# Antibody Fv mutations against a halocyanin domain-containing protein

The target was a halocyanin domain-containing protein from Halobacteria, possibly a single domain of it: MYKTITSGRGNDYGNENETFDGWLDDVNNYTGVVDKMDVEQPEVVVGAEGNRGSFAFEPAAIKVSRGTTVKWVWTGEGGYHNVVDEGSSFESDLVQEEGSTFTHTFDSSGVYKYACTPHEALGMKGVIVVE

The starting Fv, with heavy chain (HC) and light chain (LC) each numbered sequentially: VH: EVQLVESGGGVVQPGGSLRLSCAASGFTNEVSTIHWVRQAPGKGLEWVSVIYLDGSKKYYADSVKGRFSISRDDSKNSLYLQMNSLRTEDTALYYCAKVTYTIDPDSSPDPEMKIVWGQGTTVTVSS VL: QSVLTQPPSASGTPGQRVTISCSGSSSNIVKRAVNWYQQLPGTAPKLLIYSIDERASGVPDRFSGSKSGTSASLAISGLQSEDEADYYCAAYISTRPEVFGGGTKLTVL

A model of the two together, with the target as the first chain:
């Protein structure tokens, strides 16, 4: 009764089980790591719909090549947001204006966990996987 | 209704140790953090430490790093601040504060931040 | 180290508008959420404003918060004698602990 074995979840083949040590467990817009390895400047939306409001990074997790510059773009929704690396390698200003941007170039491989600090408790978090 | 009660304060000599407790009643465990904040006599507020109730993260003020340790005991719905190598400048009233985002289906679609404070427990470090 | 500077005192008469400043830098106020707390004599602090300009539940709309450049501000309109208290700003730096301003004693004349 308690042991149900399921295989082949919907759209998230192969990457759906990555938990990043539970970092994204409370992120309701996380559906898997989106592959952006061939994208010159991948974008992440700040203040996307999610987490019971405009409190999401969309996509929540992306994979990029070493040397990639990622661009975060604010919707202007959800009040003030920032983009802050847990490991302190990047930190944006705290802004709310639509069309604001922040960029960071990832030169070292690894997993970068980040959050919007005022909304972290609501699940406003993301991950950049650099390979 | 959540209430916080601090205990474990007292008088201790420099170099000594104390363990403060923060006991909760009416406790809810969703999106919450617990902080320790202190206030020296006649002075302002100083943040000391935070623990996320899911256990994911702990942080400390530079002034206490390496000497203070925050922990929790889920079986007792309690949080602790272990204070070692105490100094006279640690003399203060120590508050615990629980920060919760309330997600209520009956309210507005927006979450609300709430903070509940205890009344504090006094630590005096003197020779 | 990160420092938030508040005037040590402020004053006003009932009905006036008073503004309390919280001066920081590009490394704190510009990048961080700012909360405001009220502390009545002999009591624990009370949250007034979070995330720069969001009022906590039960806080009258005559209290408001804002940010401009490297400073945050708490404004109290329609000042009342019960507003006499100490007021603190606080910032959340990155993944590090909150820092408080030194506090402002507000006197209602």
């Amino acid at each position: 009764m308690y042991k149900t074995i399921t295989s082949g979840r919907g759209n998230d083949y192969g990457n759906e089980n990555e938990t990043f040590d539970g970092w994204l467990d409370d992120v309701n817009n996380y559906t898997g790591v989106v592959d952006k390895m061939d994208v010159e400047q991948p974008e992440v939306v700040v203040g996307a719909e999610g987490n019971r409001g405009s409190f999401a990074f969309e996509p929540a997790a992306i994979k990029v090549s070493r040397g990639t510059t990622v661009k975060w773009v604010w919707t202007g929704e959800g009040g003030y947001h920032n983009v802050v690396d847990e490991g302190s390698s990047f930190e944006s200003d705290l802004v709310q204006e639509e069309g604001s941007t922040f960029t960071h170039t990832f030169d070292s491989s690894g997993v970068y966990k980040y959050a919007c600090t005022p909304h972290e408790a609501l699940g406003m978090k993301g991950v950049i996987v650099v390979e | 209704e959540v209430q916080l009660v601090e205990s474990g304060g007292g008088v201790v000599q420099p170099g000594g140790s104390l363990r403060l407790s923060c006991a909760a009643s009416g406790f809810t465990n969703e999106v919450s953090t617990i902080h320790w904040v202190r206030q020296a006599p006649g002075k302002g507020l100083e943040w000391v430490s935070v623990i996320y109730l899911d256990g994911s993260k702990k942080y400390y003020a530079d002034s206490v790093k390496g000497r203070f340790s925050i922990s929790r005991d889920d079986s007792k719905n309690s949080l602790y601040l272990q204070m070692n190598s105490l100094r006279t400048e640690d003399t203060a009233l120590y508050y615990c504060a629980k920060v919760t985002y309330t997600i209520d289906p009956d309210s507005s679609p927006d979450p609300e931040m709430k903070i509940v404070w205890g009344q504090g427990t006094t630590v005096t470090v003197s020779s | 180290q990160s420092v938030l500077t508040q005037p040590p005192s402020a004053s006003g008469t009932p009905g006036q508008r008073v503004t309390i400043s919280c001066s920081g830098s590009s490394s704190n106020i510009v990048k961080r959420a700012v909360n405001w707390y009220q502390q009545l004599p002999g009591t624990a602090p009370k949250l007034l404003i979070y995330s720069i300009d969001e009022r906590a539940s039960g806080v009258p709309d005559r209290f408001s918060g804002s940010k401009s450049g490297t400073s945050a501000s708490l404004a109290i309109s329609g000042l009342q004698s019960e507003d006499e208290a100490d007021y603190y700003c606080a910032a959340y730096i990155s993944t590090r602990p909150e820092v408080f301003g030194g506090g402002t004693k507000l006197t209602v004349l």

Nothing was measured at the bench; all structures and effects on binding were computed.

## Round 1

The prediction for tyrosine in place of LC Val30, together with methionine in place of LC Ile52, was a loss of binding. Val30, in CDR-L1, had rested against target Asp93 and shared a backbone hydrogen bond with target Leu94. Ile52, in CDR-L2, had packed against the target's Tyr80 and Leu94. The variant could not be placed reliably, so neither mutation could be singled out, and the starting design remained the current lead.

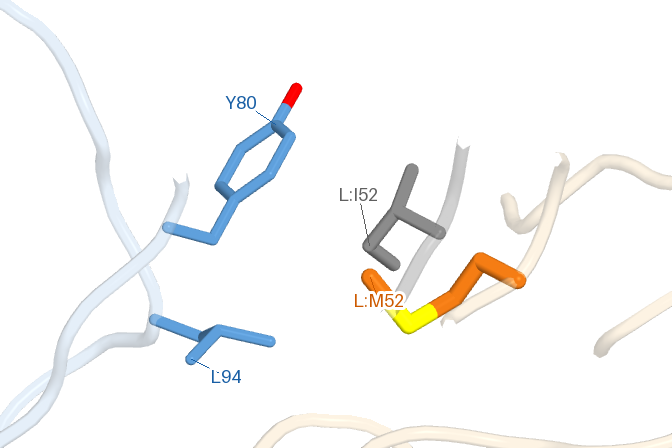
Methionine (orange) in place of LC Ile52 (gray), with target Tyr80 and Leu94 in blue. Here and below, any dashes link polar atoms that lie close in one sampled model; the discussion ignores those that don't recur across predictions.

## Round 2

Arginine in place of LC Val30 and glycine in place of LC Thr95 improved predicted binding. Arg30 gave up the backbone bond to target Leu94 but formed a salt bridge with target Asp93, plausibly a better use of an acidic neighbor. Position 95, in CDR-L3, stayed peripheral, grazing target Ala121 instead of Glu86 and Ser88. Meanwhile, HC Lys57 switched its salt bridge from target Glu120 to Asp26, approaching the like-charged Lys125. The credit could not be divided, and both mutations were carried forward.

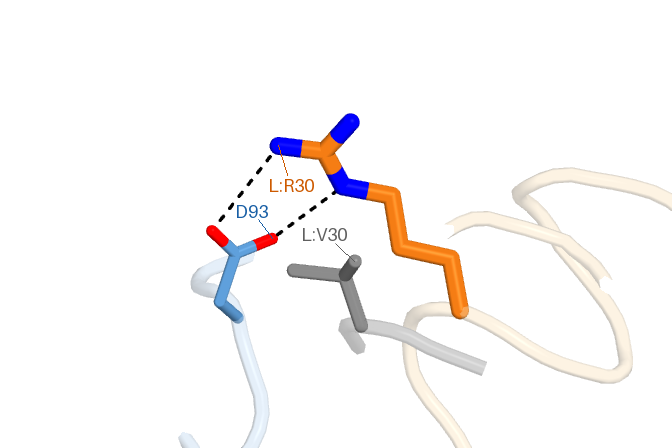
Arginine in place of LC Val30, with target Asp93.

## Round 3

With glutamate in place of LC Arg30 and serine in place of LC Arg96, the modelled complex was far less stable. Arg30 had paired with target Asp93, and Arg96, in CDR-L3, with target Glu86 and Glu120. No dependable pose emerged. Removing both positive charges and adding a negative one probably suited this acidic surface poorly.

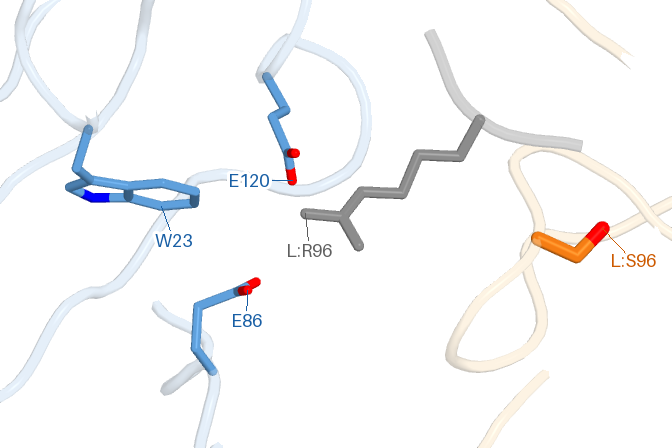
Serine in place of LC Arg96, overlaid on the earlier pose, with target Trp23, Glu86 and Glu120.

## Round 4

Computed binding with glycine alone in place of LC Arg96 was weaker than for the current lead. The salt bridges to target Glu86 and Glu120 vanished, Gly96 made no lasting contact, and the pose shifted. HC Tyr101 gained contacts with target Pro118 and Ala121, but these apparently did not compensate. The arginine was retained.

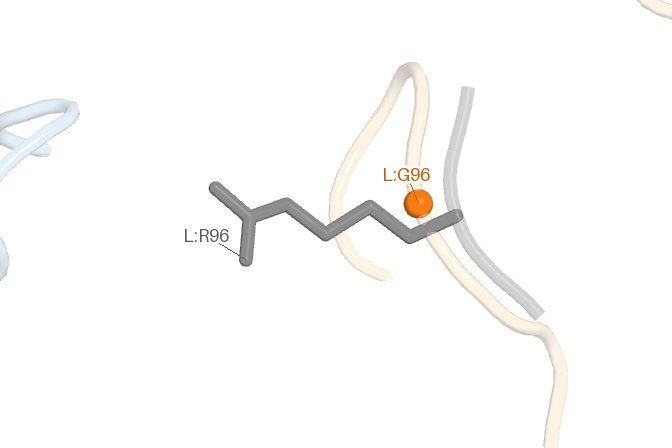
Glycine in place of LC Arg96, with the old binder overlaid on the new pose and no target residue near enough to draw.

## Round 5

For phenylalanine in place of HC Tyr52, the prediction was essentially no change. Either ring at this CDR-H2 position lay against target Ala121, suggesting that the hydroxyl contributed little. LC Arg32 lost its contact with target Thr117 at no evident cost, and the current lead kept its tyrosine.

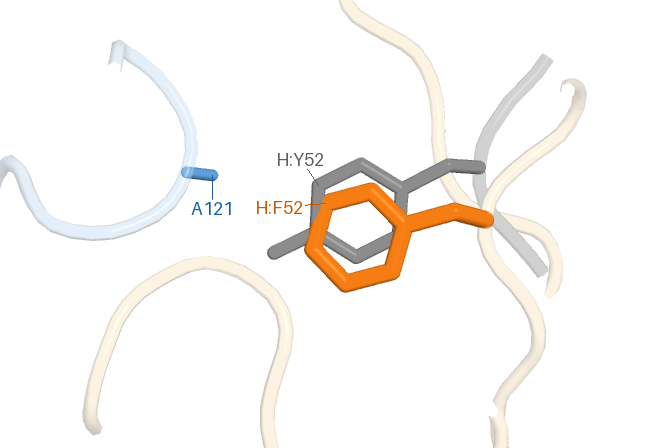
Phenylalanine in place of HC Tyr52, with target Ala121.

## Round 6

Threonine in place of LC Ser94 worsened predicted binding. This CDR-L3 serine had hydrogen-bonded to the target backbone at Thr117, Pro118, Glu120 and Ala121. Threonine kept the bonds to Thr117 and Pro118 but lost those to Glu120 and Ala121, and packed against Pro118 instead of Ala121. Its extra methyl group probably kept the hydroxyl from seating properly, and serine stayed.

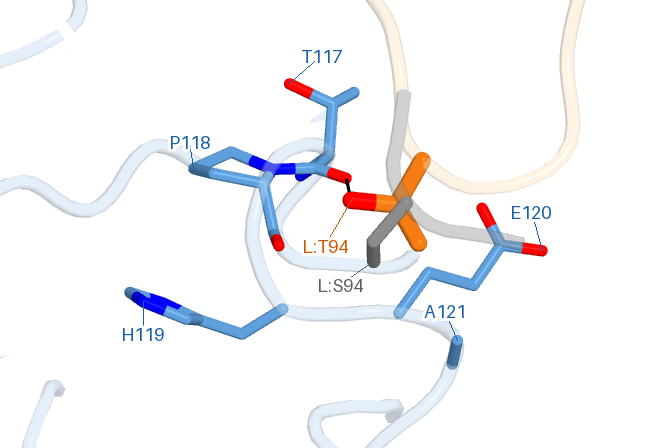
Threonine in place of LC Ser94, with the target segment from Thr117 to Ala121.

## Round 7

With asparagine in place of LC Ile93, the modelled complex was far more stable. Both side chains, in CDR-L3, packed against target Thr117, and the only new contact was between LC Arg32 and target Val84. The contacts did not explain so large a gain, although a polar residue may have sat more comfortably beside threonine. This variant became the current lead.

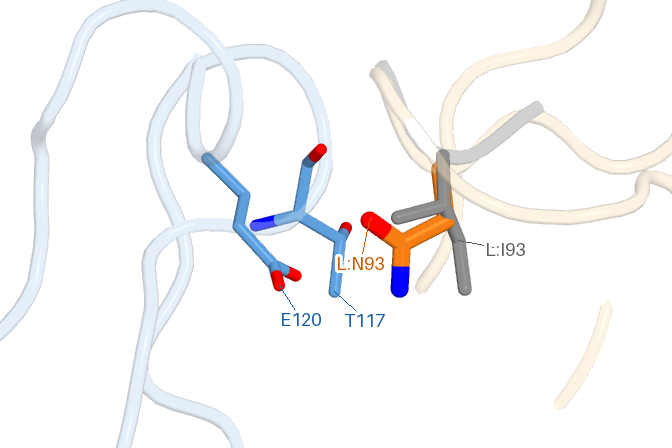
Asparagine in place of LC Ile93, with target Thr117 and Glu120.

## Round 8

Expected affinity with proline in place of HC Ile103 and phenylalanine in place of LC Ser94 fell far below that of the current lead. In CDR-H3, Pro103 still touched target Arg52 but exchanged Phe55 for Leu122. Phe94 merely leaned on target Ala121, without any of the serine's hydrogen bonds, and LC Arg32 came away from target Val84 and Thr117. Losing the serine was a likely cause, though proline may have contributed.

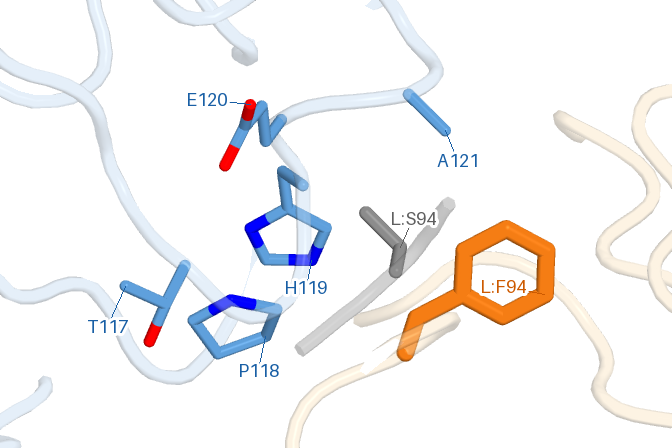
Phenylalanine in place of LC Ser94, with target Thr117 through Ala121.

## Round 9

The prediction for aspartate in place of LC Ser94 was a large loss. No trustworthy pose remained to compare with the serine's hydrogen bonds. A carboxylate cannot donate to backbone carbonyls as a hydroxyl can, and nearby target acids such as Glu120 may also have repelled it.

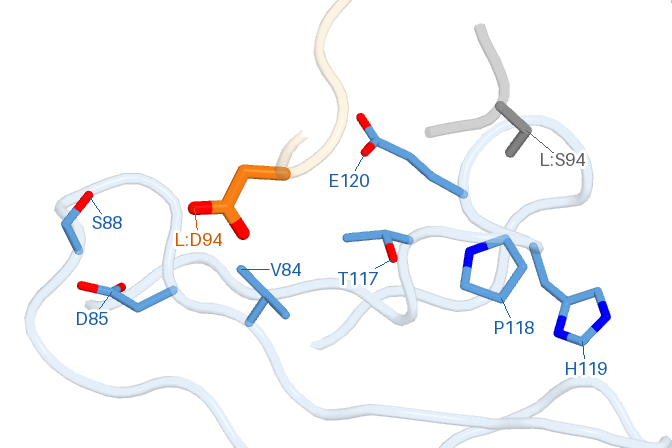
Aspartate in place of LC Ser94, overlaid on the earlier pose, with target residues including Asp85, Thr117, Pro118 and Glu120.

## Round 10

Tyrosine in place of LC Arg32 sharply worsened predicted binding. This CDR-L1 arginine had packed against target Val84 and Thr117 while forming a salt bridge with Glu91. The variant's position was too uncertain to interpret, but a rigid, neutral ring presumably could not replace a flexible chain with a charged tip.

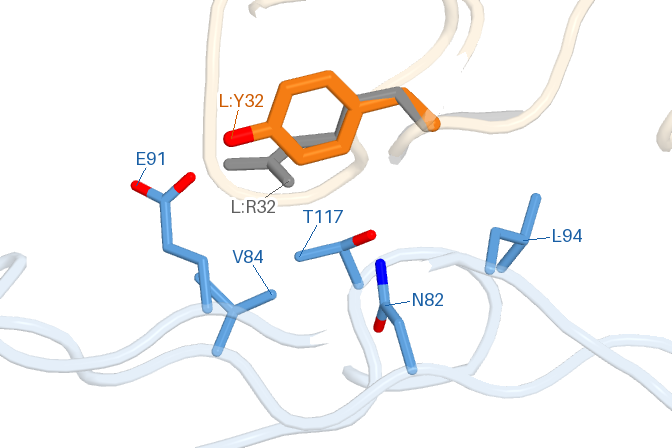
Tyrosine in place of LC Arg32, with target residues including Val84, Glu91 and Thr117.

## Round 11

With asparagine in place of LC Arg30 and lysine in place of LC Arg96, the computed complex was much less stable. The arginines had engaged target Asp93, Glu86 and Glu120, whereas the variant had no reliable pose. Keeping a positive charge at 96 did not rescue the pair, but lysine was never tested alone.

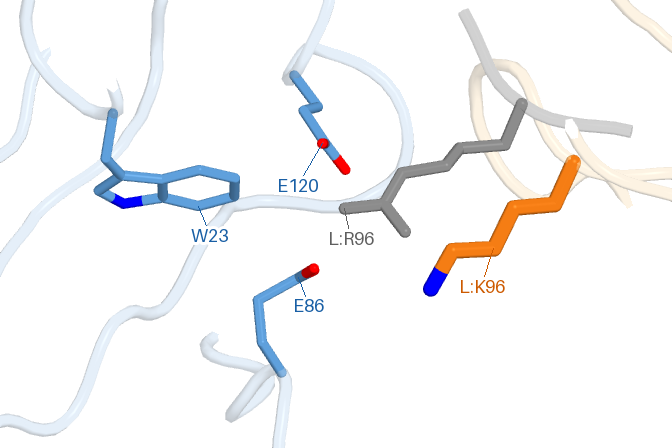
Lysine in place of LC Arg96, with target Trp23, Glu86 and Glu120.

## Round 12

Predicted binding with histidine in place of HC Tyr52 and proline in place of LC Ser94 was far weaker than for the current lead. His52 lost the contact with target Ala121 and found no steady replacement. Pro94, lacking both a hydroxyl and a backbone NH, only packed against target Pro118. New hydrogen bonds from LC Arg30 to target Leu94 and from LC Asn93 to target Thr117 apparently could not offset the combined losses.

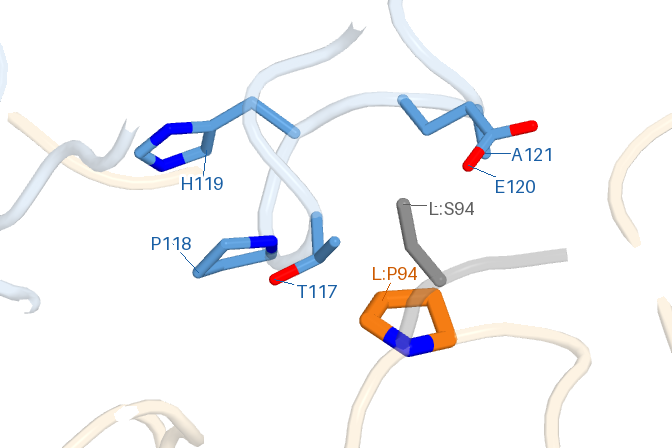
Proline in place of LC Ser94, with target Thr117 through Ala121.

## Round 13

For phenylalanine in place of LC Asp53, the prediction was a large loss. The CDR-L2 aspartate had only brushed target Tyr80, while phenylalanine packed against target Leu94 in a different binding pose. The bulky ring may have disfavored the earlier arrangement, but the local contacts left the size of the loss unexplained.

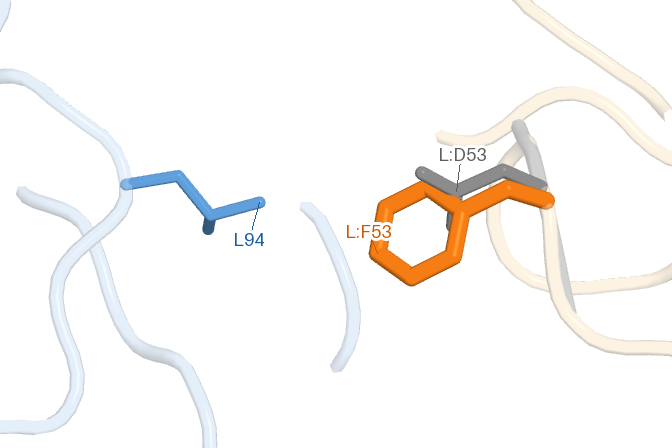
Phenylalanine in place of LC Asp53, with target Leu94 and the old binder overlaid on the new pose.

## Round 14

Arginine in place of HC Tyr52 weakened modelled binding. It traded the ring's packing on target Ala121 for a salt bridge with target Asp26, which also put it near target Lys125. Lost packing and charge repulsion probably outweighed the new ion pair, so tyrosine stayed.

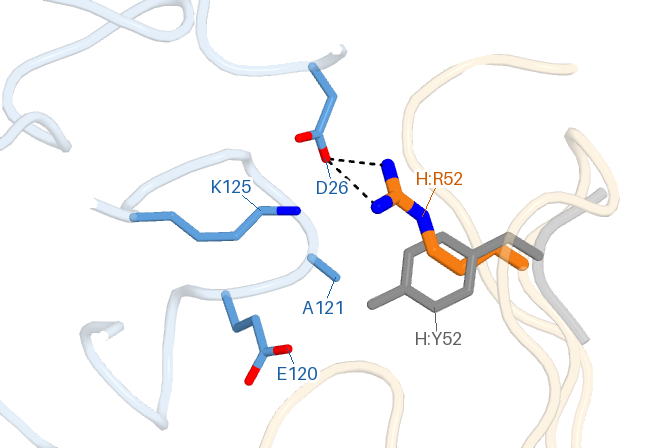
Arginine in place of HC Tyr52, with target Asp26, Glu120, Ala121 and Lys125.

## Round 15

With asparagine in place of LC Tyr92, the predicted complex was far less stable. The CDR-L3 tyrosine had lain against target Pro118, a favorable pairing of rings, whereas asparagine made no persistent contact. The pose shifted, and although the HC gained contacts, LC Lys31 lost its hydrogen bond to target Glu91 and LC Arg32 left target Val84 and Thr117. The tyrosine seemed to help hold the LC in position.

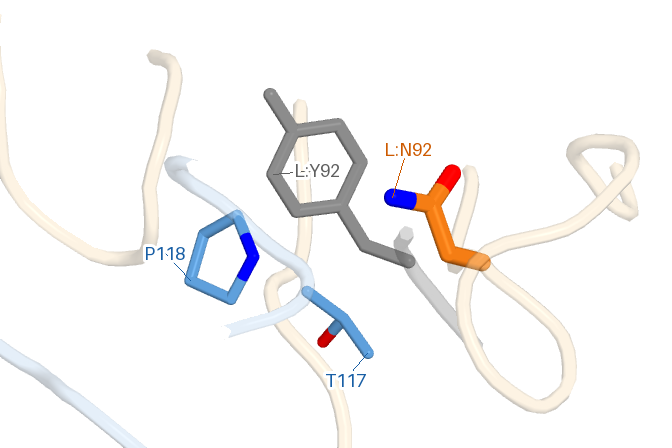
Asparagine in place of LC Tyr92, with target Thr117 and Pro118.

## The final design

The best design came from round 7 and carried LC Arg30, Asn93 and Gly95. Its predicted binding was far better than at the start, with moderate confidence in the interface.

Its sequence was: VH: EVQLVESGGGVVQPGGSLRLSCAASGFTNEVSTIHWVRQAPGKGLEWVSVIYLDGSKKYYADSVKGRFSISRDDSKNSLYLQMNSLRTEDTALYYCAKVTYTIDPDSSPDPEMKIVWGQGTTVTVSS VL: QSVLTQPPSASGTPGQRVTISCSGSSSNIRKRAVNWYQQLPGTAPKLLIYSIDERASGVPDRFSGSKSGTSASLAISGLQSEDEADYYCAAYNSGRPEVFGGGTKLTVL

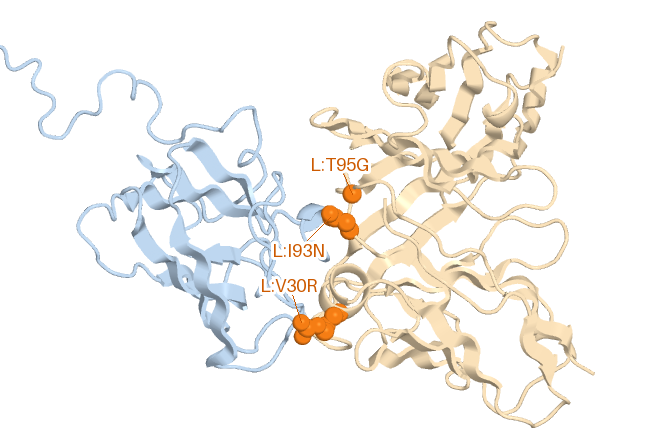
The final complex, with the target in pale blue, the binder in pale orange and side chains that differ from the start as orange spheres.

## What the predictions favored

The predictions favored positive charge facing the target's acids: LC Arg30 at Asp93, LC Arg32 at Glu91, and LC Arg96 at Glu86 and Glu120. Single mutations supported the latter two, while Arg30 was only tested in pairs.

At the target's Thr117 to Ala121 segment, they favored a small hydroxyl at LC 94, where every variant lacking serine fared worse. They also preferred asparagine over isoleucine at LC 93, tyrosine at LC 92 against Pro118, and tyrosine or phenylalanine at HC 52 against Ala121. HC Tyr101, Ile103 and Pro111 supplied further packing around target Leu122 and Phe55, though none was tested alone.

The changes to avoid, by these predictions, were removing the LC arginines, adding bulk or negative charge at LC 94, placing phenylalanine at LC 53, and trading the HC 52 ring for a positive charge beside target Lys125.